What a nanobody needs at the surface of a DUF4258 protein

The target is a DUF4258 domain-containing protein from the TACK group, possibly a single domain of it. All structures and binding outcomes here are computed rather than measured.

Target sequence: MLKYTKHGKRRAVERGISEDMILEAILEPTYAYYDLSTGATVVFKKLDEKHLLVVYSREEDEVKVITTFITSVAQELIDRKLKSSVWVRVK

Starting nanobody: EVQLVESGGGVVQPGGSLRLSCAASGFTISRNWMYWYRQAAGIERELIARINHKGSTKYVDSVKGRFTISRDNSENTMYLQMNSLRAEDTGLYYCAKGDLLAGRRLPGFIWGQGTLVTVSS

The predicted pose of the binder on its target:
């Protein structure tokens, strides 16, 4: 059911991010946001001291992973996007 | 049509055991992310345990070592073995199927109707 952008799956593998990690973040997020500028959903999954970020869109009958990476600065990114009203909290 | 039917709930003394069943129809349990939730009176449903399509399990801390999630692919049924039950485990127990498309912004769940577990002396 998961689809990826043109090079997205390869980049995820290079970053050490498995499809199972992506599915867990999407199904069991720690935080979730909607990006008003793109229409995408942004989820964070806590990984000890860091977070896995997954950006995905819902296109009819599929979920497409747009980007994914691990970050140590999740709260700073969240704060900036909420302050600028680009993201709206969903979870 | 996707359906989930829980069974096996009942009244049990503290320290006792119960095994809950979740019979699925309309989809294959072993190919999906499957969940057990519980709900005490006046509280939101809380996740207890999950088994994913590869058989990987996860538990909340309050049940680790006491509860075991499993499945029987030939019966298309998921189980929750609950040992060393405590009064705080009392509640309505739901099985659920994760569904990437069920919700609009976030994935949703397809829920069963629940089975009641009462732990009382």

Residues are numbered sequentially along each chain, not by an antibody scheme. The binder's first two binding loops, CDR1 and CDR2, face a target helix. Binder Trp33 rests on target Leu23, Glu24 and Leu27, while binder Arg50, Lys54 and Lys58 form salt bridges with nearby acidic residues. The third loop, CDR3, spans the helix and neighboring strands, hydrogen bonding through its backbone to target Arg58. Each step mutates the current lead, the best binder so far.

Problem 1: In CDR1, Trp33 lies against target Leu23, Glu24 and Leu27. What does mutating tryptophan 33 to phenylalanine do?

Solution: The modelled interface improves, making this the current lead. The smaller ring trades target Leu23 for Glu28, and binder His53 gains contact with target Asp20. Less bulk may let the loops settle against the helix.

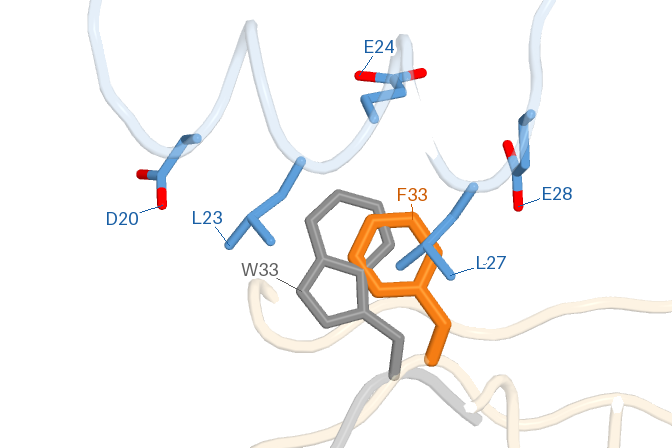
Tryptophan 33 to phenylalanine, with the old side chain gray, the new orange, and target residues including Leu23 and Glu28 blue. These views use one predicted model apiece and draw its polar contacts as dashes; the text counts only contacts that most of the models share.

Problem 2: Binder Phe33 touches target Glu24, Leu27 and Glu28; in CDR3, Gly98 grazes target Leu27 and Arg105 meets target Tyr34. What about phenylalanine 33 to tyrosine, glycine 98 to serine and arginine 105 to histidine?

Solution: Computed binding goes up, and all three carry forward. Tyrosine adds target Leu23, serine settles against Leu27, and histidine reaches Val90 while making backbone hydrogen bonds to Thr41 and Tyr56. Fuller packing may explain the joint gain.

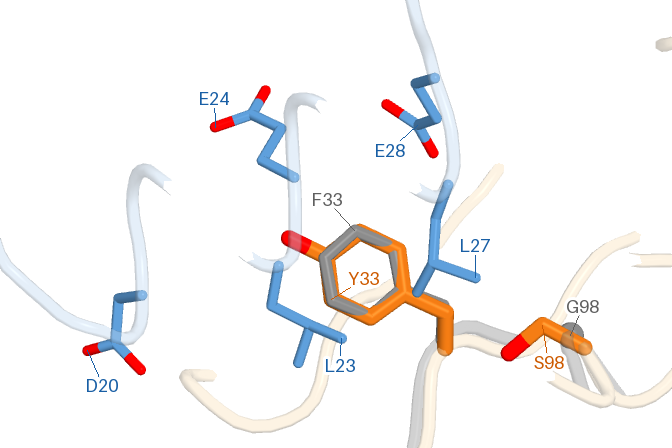
Phenylalanine 33 to tyrosine and glycine 98 to serine, with target Leu23 and Leu27.

Problem 3: Binder Ser98 and Leu100 share target Leu27, the leucine also touching Met1 and Leu23, while binder Arg104's backbone bonds to target Arg58. How do serine 98 to tyrosine, leucine 100 to phenylalanine and arginine 104 to lysine fare?

Solution: The modelled interface deteriorates sharply. Phenylalanine reaches target Val63, but binder Leu101 loses target Glu62 and binder Leu106 loses target Val90. The added rings may displace the loop.

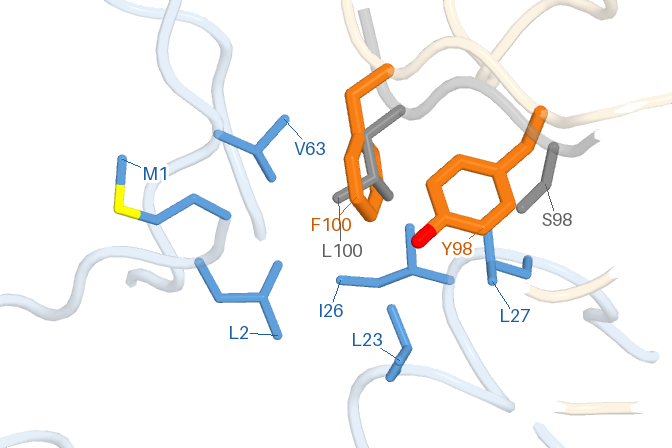
Leucine 100 to phenylalanine and serine 98 to tyrosine, with target Leu27 and Val63.

Problem 4: Binder Leu100 and Pro107 cover the helix, Leu101 meets target Asp61 and Glu62, and His105 meets target Tyr34 and Val90. What follows from leucine 100 to valine, leucine 101 to tyrosine, histidine 105 to lysine and proline 107 to phenylalanine?

Solution: Computed binding goes down steeply. No reliable pose emerges, so contacts cannot identify a culprit.

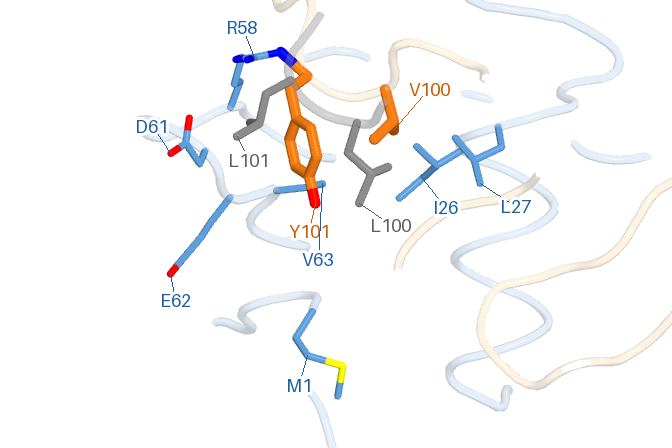
Leucine 101 to tyrosine and leucine 100 to valine, with target Leu27 and Asp61.

Problem 5: Binder Leu101, His105 and Pro107 sit as before, and Gly103's backbone bonds to target Arg58. What about leucine 101 to asparagine, glycine 103 to glutamine, histidine 105 to tryptophan and proline 107 to tryptophan?

Solution: The set is predicted to be strongly deleterious, leaving the binder's placement uncertain. Replacing both a flexible glycine and a rigid proline could reshape CDR3.

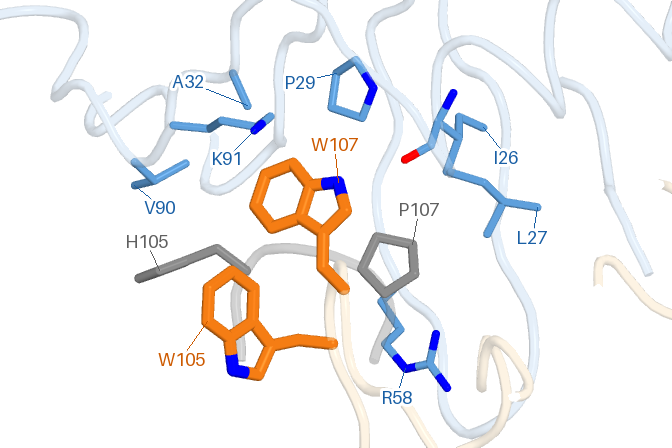
Proline 107 and histidine 105 to tryptophan, with target Ile26 and Val90.

Problem 6: Binder Tyr33 covers target Leu23, Glu24, Leu27 and Glu28. What does tyrosine 33 to phenylalanine do alone?

Solution: It is expected to hurt. The ring keeps its neighbors, but binder Tyr35 stops packing against target Glu28. The hydroxyl may suit this partly acidic surface.

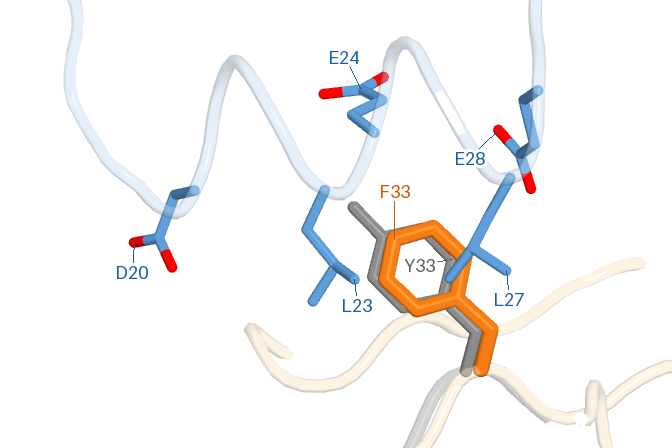
Tyrosine 33 to phenylalanine, with target Glu24 and Glu28.

Problem 7: Binder Tyr33 lies on the helix, Lys58 pairs with target Glu24 near the like-charged target Lys45, and Ala102's backbone bonds to target Arg58. How do tyrosine 33 to phenylalanine, lysine 58 to leucine and alanine 102 to glycine combine?

Solution: Computed binding goes down. Glycine keeps the backbone bond, but phenylalanine loses target Leu23 and leucine finds no lasting partner. The missing salt bridge may matter, though the ring mutation alone could explain the drop.

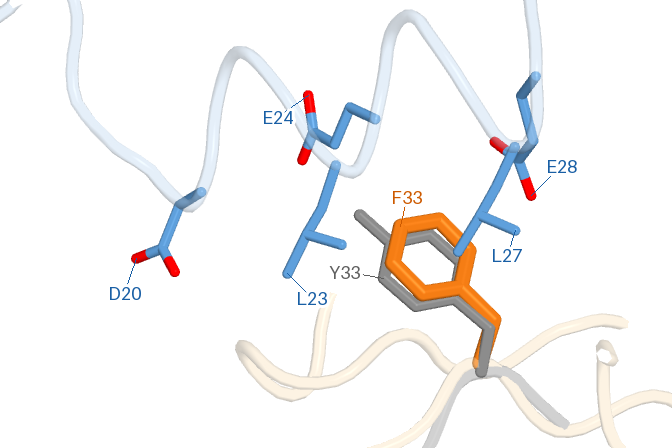
Tyrosine 33 to phenylalanine, with target Leu23 and Glu24.

Problem 8: Binder Tyr33 covers the helix, Lys54 pairs with target Asp20, and Ala102 and His105 bond to the target's strands. What comes of tyrosine 33 to methionine, lysine 54 to aspartate, alanine 102 to tryptophan and histidine 105 to methionine?

Solution: The modelled interface deteriorates severely, with no dependable arrangement. Repulsion between the new aspartate and target Asp20 is one possible cause.

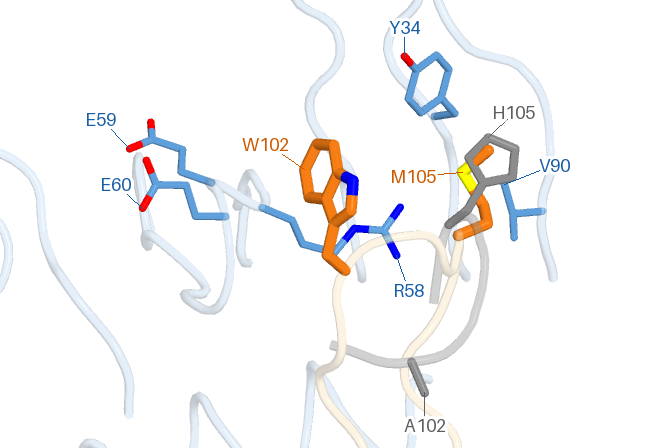
Histidine 105 to methionine and alanine 102 to tryptophan, with target Tyr34 and Arg58.

Problem 9: Binder Tyr33 spans target Leu23, Glu24, Leu27 and Glu28. How does tyrosine 33 to tryptophan compare?

Solution: It is predicted to be deleterious. Tryptophan touches the same residues, but binder Leu100 loses target Leu23 and binder Leu106 loses target Val90. The larger ring may nudge CDR3 aside.

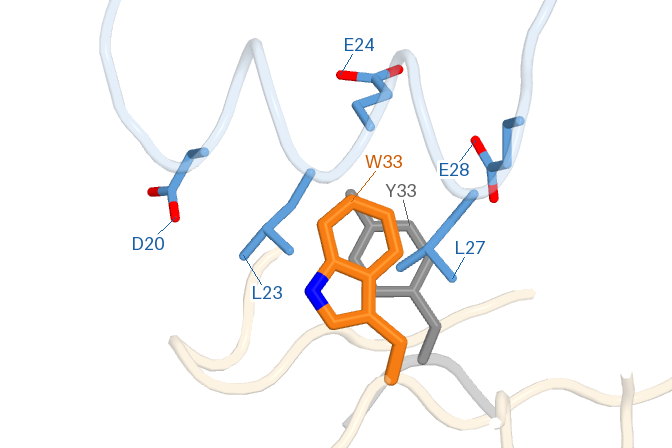
Tyrosine 33 to tryptophan, with target Leu23 and Leu27.

Problem 10: Binder Tyr33 rests on the helix, His53 in CDR2 hydrogen bonds to target Asp20, and His105 touches target Tyr34 and Val90. What about tyrosine 33 to phenylalanine, histidine 53 to leucine and histidine 105 to tyrosine?

Solution: Together they are expected to hurt. Both new rings preserve the old contacts, while leucine exchanges the hydrogen bond for contact with target Leu23. Shedding polar groups beside an acidic helix may be the cost.

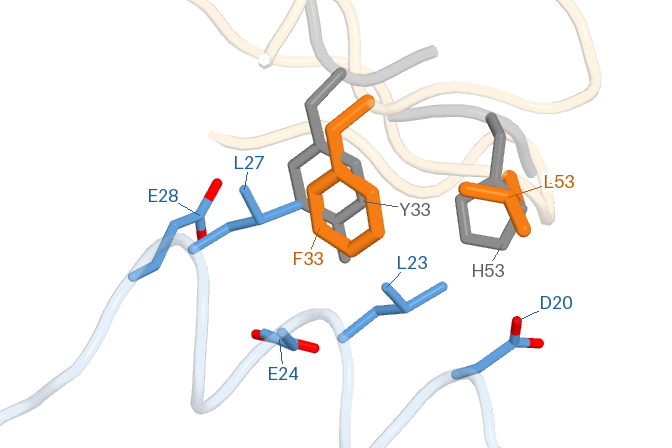
Tyrosine 33 to phenylalanine and histidine 53 to leucine, with target Asp20 and Leu23.

Problem 11: Binder Gly103 holds target Arg58 through its backbone. What is the effect of glycine 103 to tyrosine?

Solution: The modelled interface deteriorates. That bond survives, but binder Ala102 and Arg104 lose theirs, and binder His105 leaves target Val90. Glycine probably allows a turn that wraps the target's arginine.

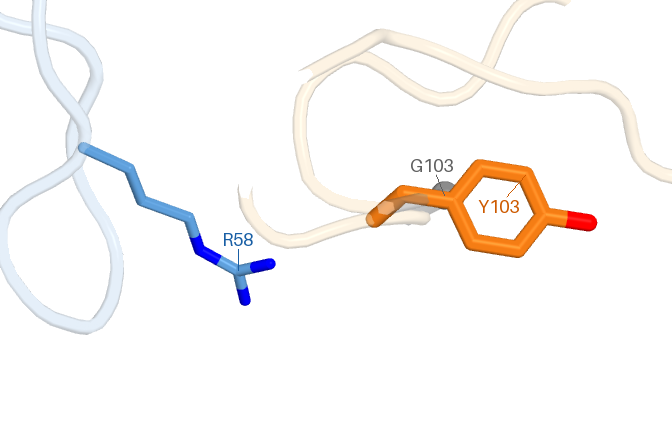
Glycine 103 to tyrosine, with target Arg58.

Problem 12: Binder His53, Ser98, Ala102 and His105 contact target Asp20, Leu27, Arg58 and Val90, respectively. What follows from histidine 53 to asparagine, serine 98 to glycine, alanine 102 to leucine and histidine 105 to arginine?

Solution: The set is predicted to be roughly neutral, so the current lead stays. The first three positions only brush the target, but arginine retains most of histidine's contacts and binder Leu100 gains target Ile26. Gains and losses may cancel.

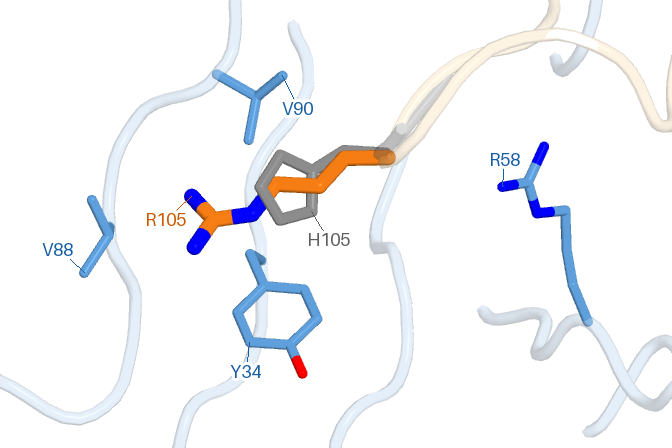
Histidine 105 to arginine, with target Tyr34 and Val90.

Problem 13: Binder Ser98 and Pro107 touch the helix, Arg104 bonds to target Arg58, and Leu106 meets target Ala32 and Val90. How do serine 98 to isoleucine, arginine 104 to tryptophan, leucine 106 to tyrosine and proline 107 to valine fare?

Solution: Computed binding goes far down, and the pose is unreliable. CDR3 may lack room for so much bulk.

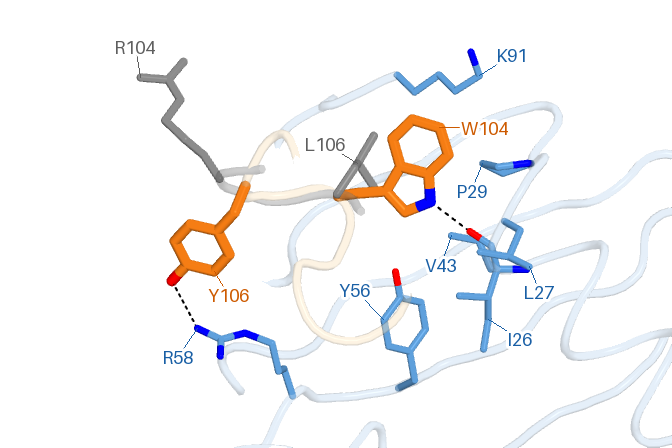
Leucine 106 to tyrosine and arginine 104 to tryptophan, with target Tyr56 and Arg58 and the old binder overlaid on the new pose.

Problem 14: Binder Leu106 nestles against target Ala32 and Val90. What does leucine 106 to glutamate do?

Solution: This mutation is expected to hurt. Glutamate keeps target Val90 and adds a backbone bond to Arg58 but leaves Ala32, and binder His105 loses its bond to target Tyr56. A charge probably suits this nonpolar patch poorly.

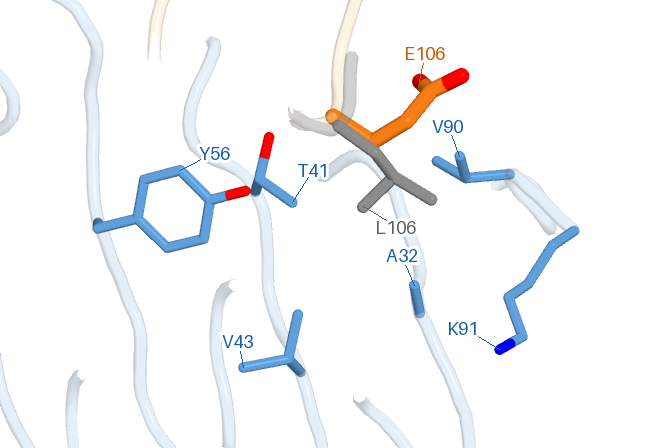
Leucine 106 to glutamate, with target Ala32 and Val90.

Problem 15: In CDR2, Arg50 forms salt bridges with target Glu24 and Glu28. What about arginine 50 to lysine?

Solution: The modelled interface deteriorates greatly. Lysine pairs only with target Glu28, which binder Tyr35 no longer packs against. Charge alone seems insufficient: arginine's broad, flat tip can span glutamates that lysine's amine apparently cannot.

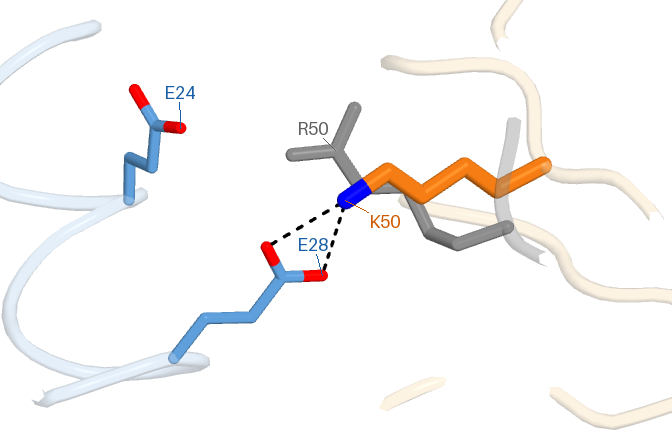
Arginine 50 to lysine, with target Glu24 and Glu28.

Problem 16: Binder His53 bonds to target Asp20, Ala102 and Arg104 bond to target Arg58, and His105 touches target Tyr34 and Val90. What comes of histidine 53 to arginine, alanine 102 to leucine, arginine 104 to proline and histidine 105 to glycine?

Solution: Computed binding goes down. The new arginine pairs with target Glu19 and Asp20, but leucine and proline only skim target Arg58, and glycine makes only backbone bonds. The CDR3 losses may outweigh the added salt bridges.

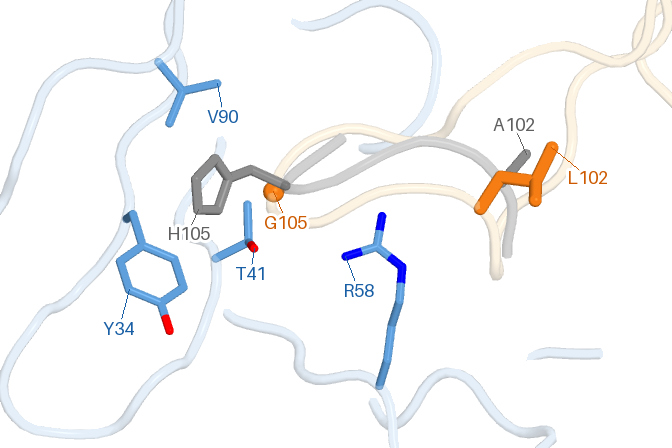
Histidine 105 to glycine and alanine 102 to leucine, with target Arg58 and Val90.

Problem 17: Binder Arg50 and Lys58 share target Glu24, Ser98 touches target Leu27, and Leu106 meets target Ala32 and Val90. How do arginine 50 to serine, lysine 58 to arginine, serine 98 to glycine and leucine 106 to glutamine combine?

Solution: They are predicted to be highly deleterious, with no trustworthy pose. Losing binder Arg50 and Leu106 plausibly contributes, since each is sensitive when mutated alone.

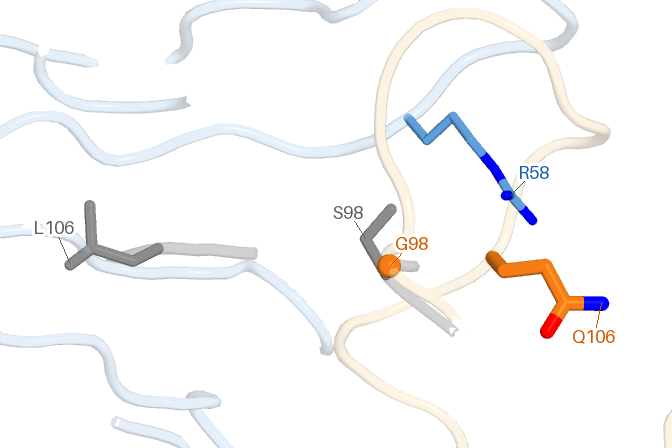
Leucine 106 to glutamine and serine 98 to glycine, with target Arg58 and the old binder overlaid on the new pose.

Problem 18: Binder Tyr33 and Leu100 share target Leu23 and Leu27, while binder Leu101 and Leu106 reach the strands. What about tyrosine 33 to proline, leucine 100 to tyrosine, leucine 101 to glutamate and leucine 106 to methionine?

Solution: These are expected to hurt badly, and the binder cannot be placed with confidence. Proline may distort CDR1, and glutamate may repel target Asp61 and Glu62.

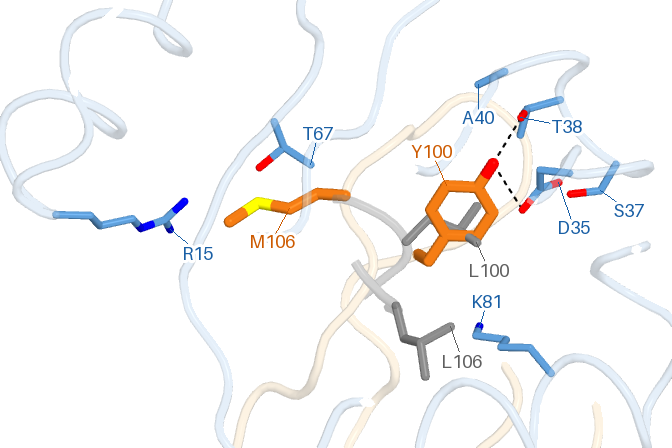
Leucine 106 to methionine and leucine 100 to tyrosine, with target Arg15 and Asp35 and the old binder overlaid on the new pose.

Problem 19: Binder Tyr33 covers the helix, His53 bonds to target Asp20, Ser56 in CDR2 has no stable partner, and Ala102 bonds to target Arg58. What follows from tyrosine 33 to phenylalanine, histidine 53 to arginine, serine 56 to aspartate and alanine 102 to glycine?

Solution: The modelled interface improves, and all four join the current lead. Arginine forms salt bridges with target Glu19 and Asp20 and leans on Leu23. Phenylalanine keeps the ring's contacts, aspartate has no steady partner, and glycine grazes target Arg58. The salt bridges may pay off because CDR3 is less altered than in step 16, but no mutation can be credited alone.

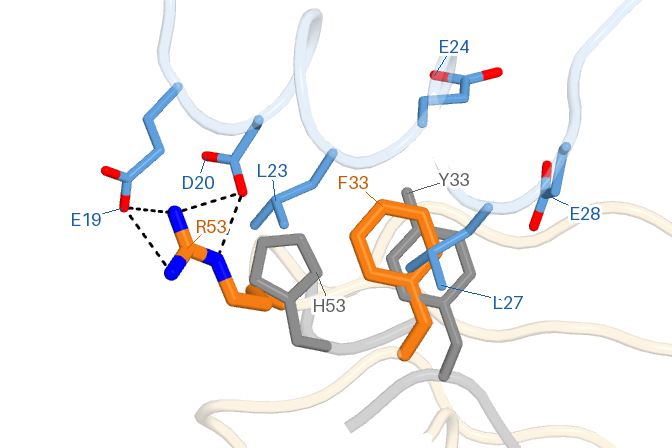
Tyrosine 33 to phenylalanine and histidine 53 to arginine, with target Glu19, Asp20 and Leu23.

That design is the best overall, with a confidently modelled interface and predicted binding far better than the start. Its mutated residues are Phe33, Arg53, Asp56, Ser98, Gly102 and His105.

Final sequence: EVQLVESGGGVVQPGGSLRLSCAASGFTISRNFMYWYRQAAGIERELIARINRKGDTKYVDSVKGRFTISRDNSENTMYLQMNSLRAEDTGLYYCAKSDLLGGRHLPGFIWGQGTLVTVSS

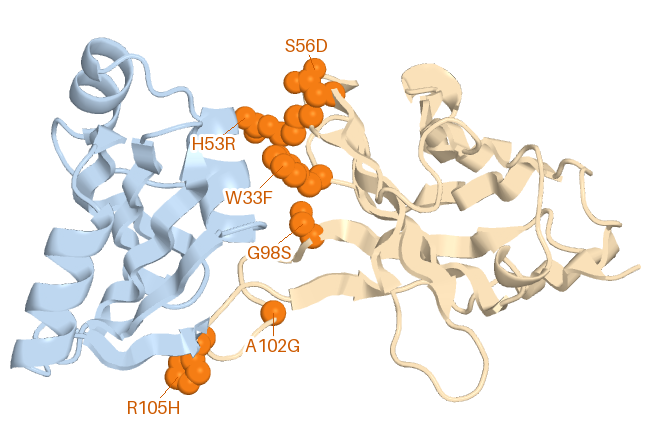
The final complex, with the target pale blue, the binder pale orange and side chains that differ from the start as orange spheres.

The predictions favor a binder that covers the target helix's nonpolar Leu23, Ile26 and Leu27 and meets the surrounding acids with positive charge. Binder Arg50, spanning target Glu24 and Glu28, has the clearest support, since even lysine substitutes poorly. Binder Arg53 extends the pairing to target Glu19 and Asp20, though it is only tested in combinations. Binder position 33 suits a single aromatic ring: tyrosine wins the direct comparisons, and phenylalanine, which the best design carries, beats tryptophan.

In CDR3, the predictions favor glycine at 103, where the backbone holds target Arg58, and nonpolar leucine at 106 against target Ala32. Binder Leu100, Leu101 and Pro107 also look worth keeping, although they are only mutated in groups, while positions 98, 102 and 105 allow some variation. The things to avoid are added bulk across CDR3, an acid at binder position 106 and, more tentatively, negative charges directly facing the target's own.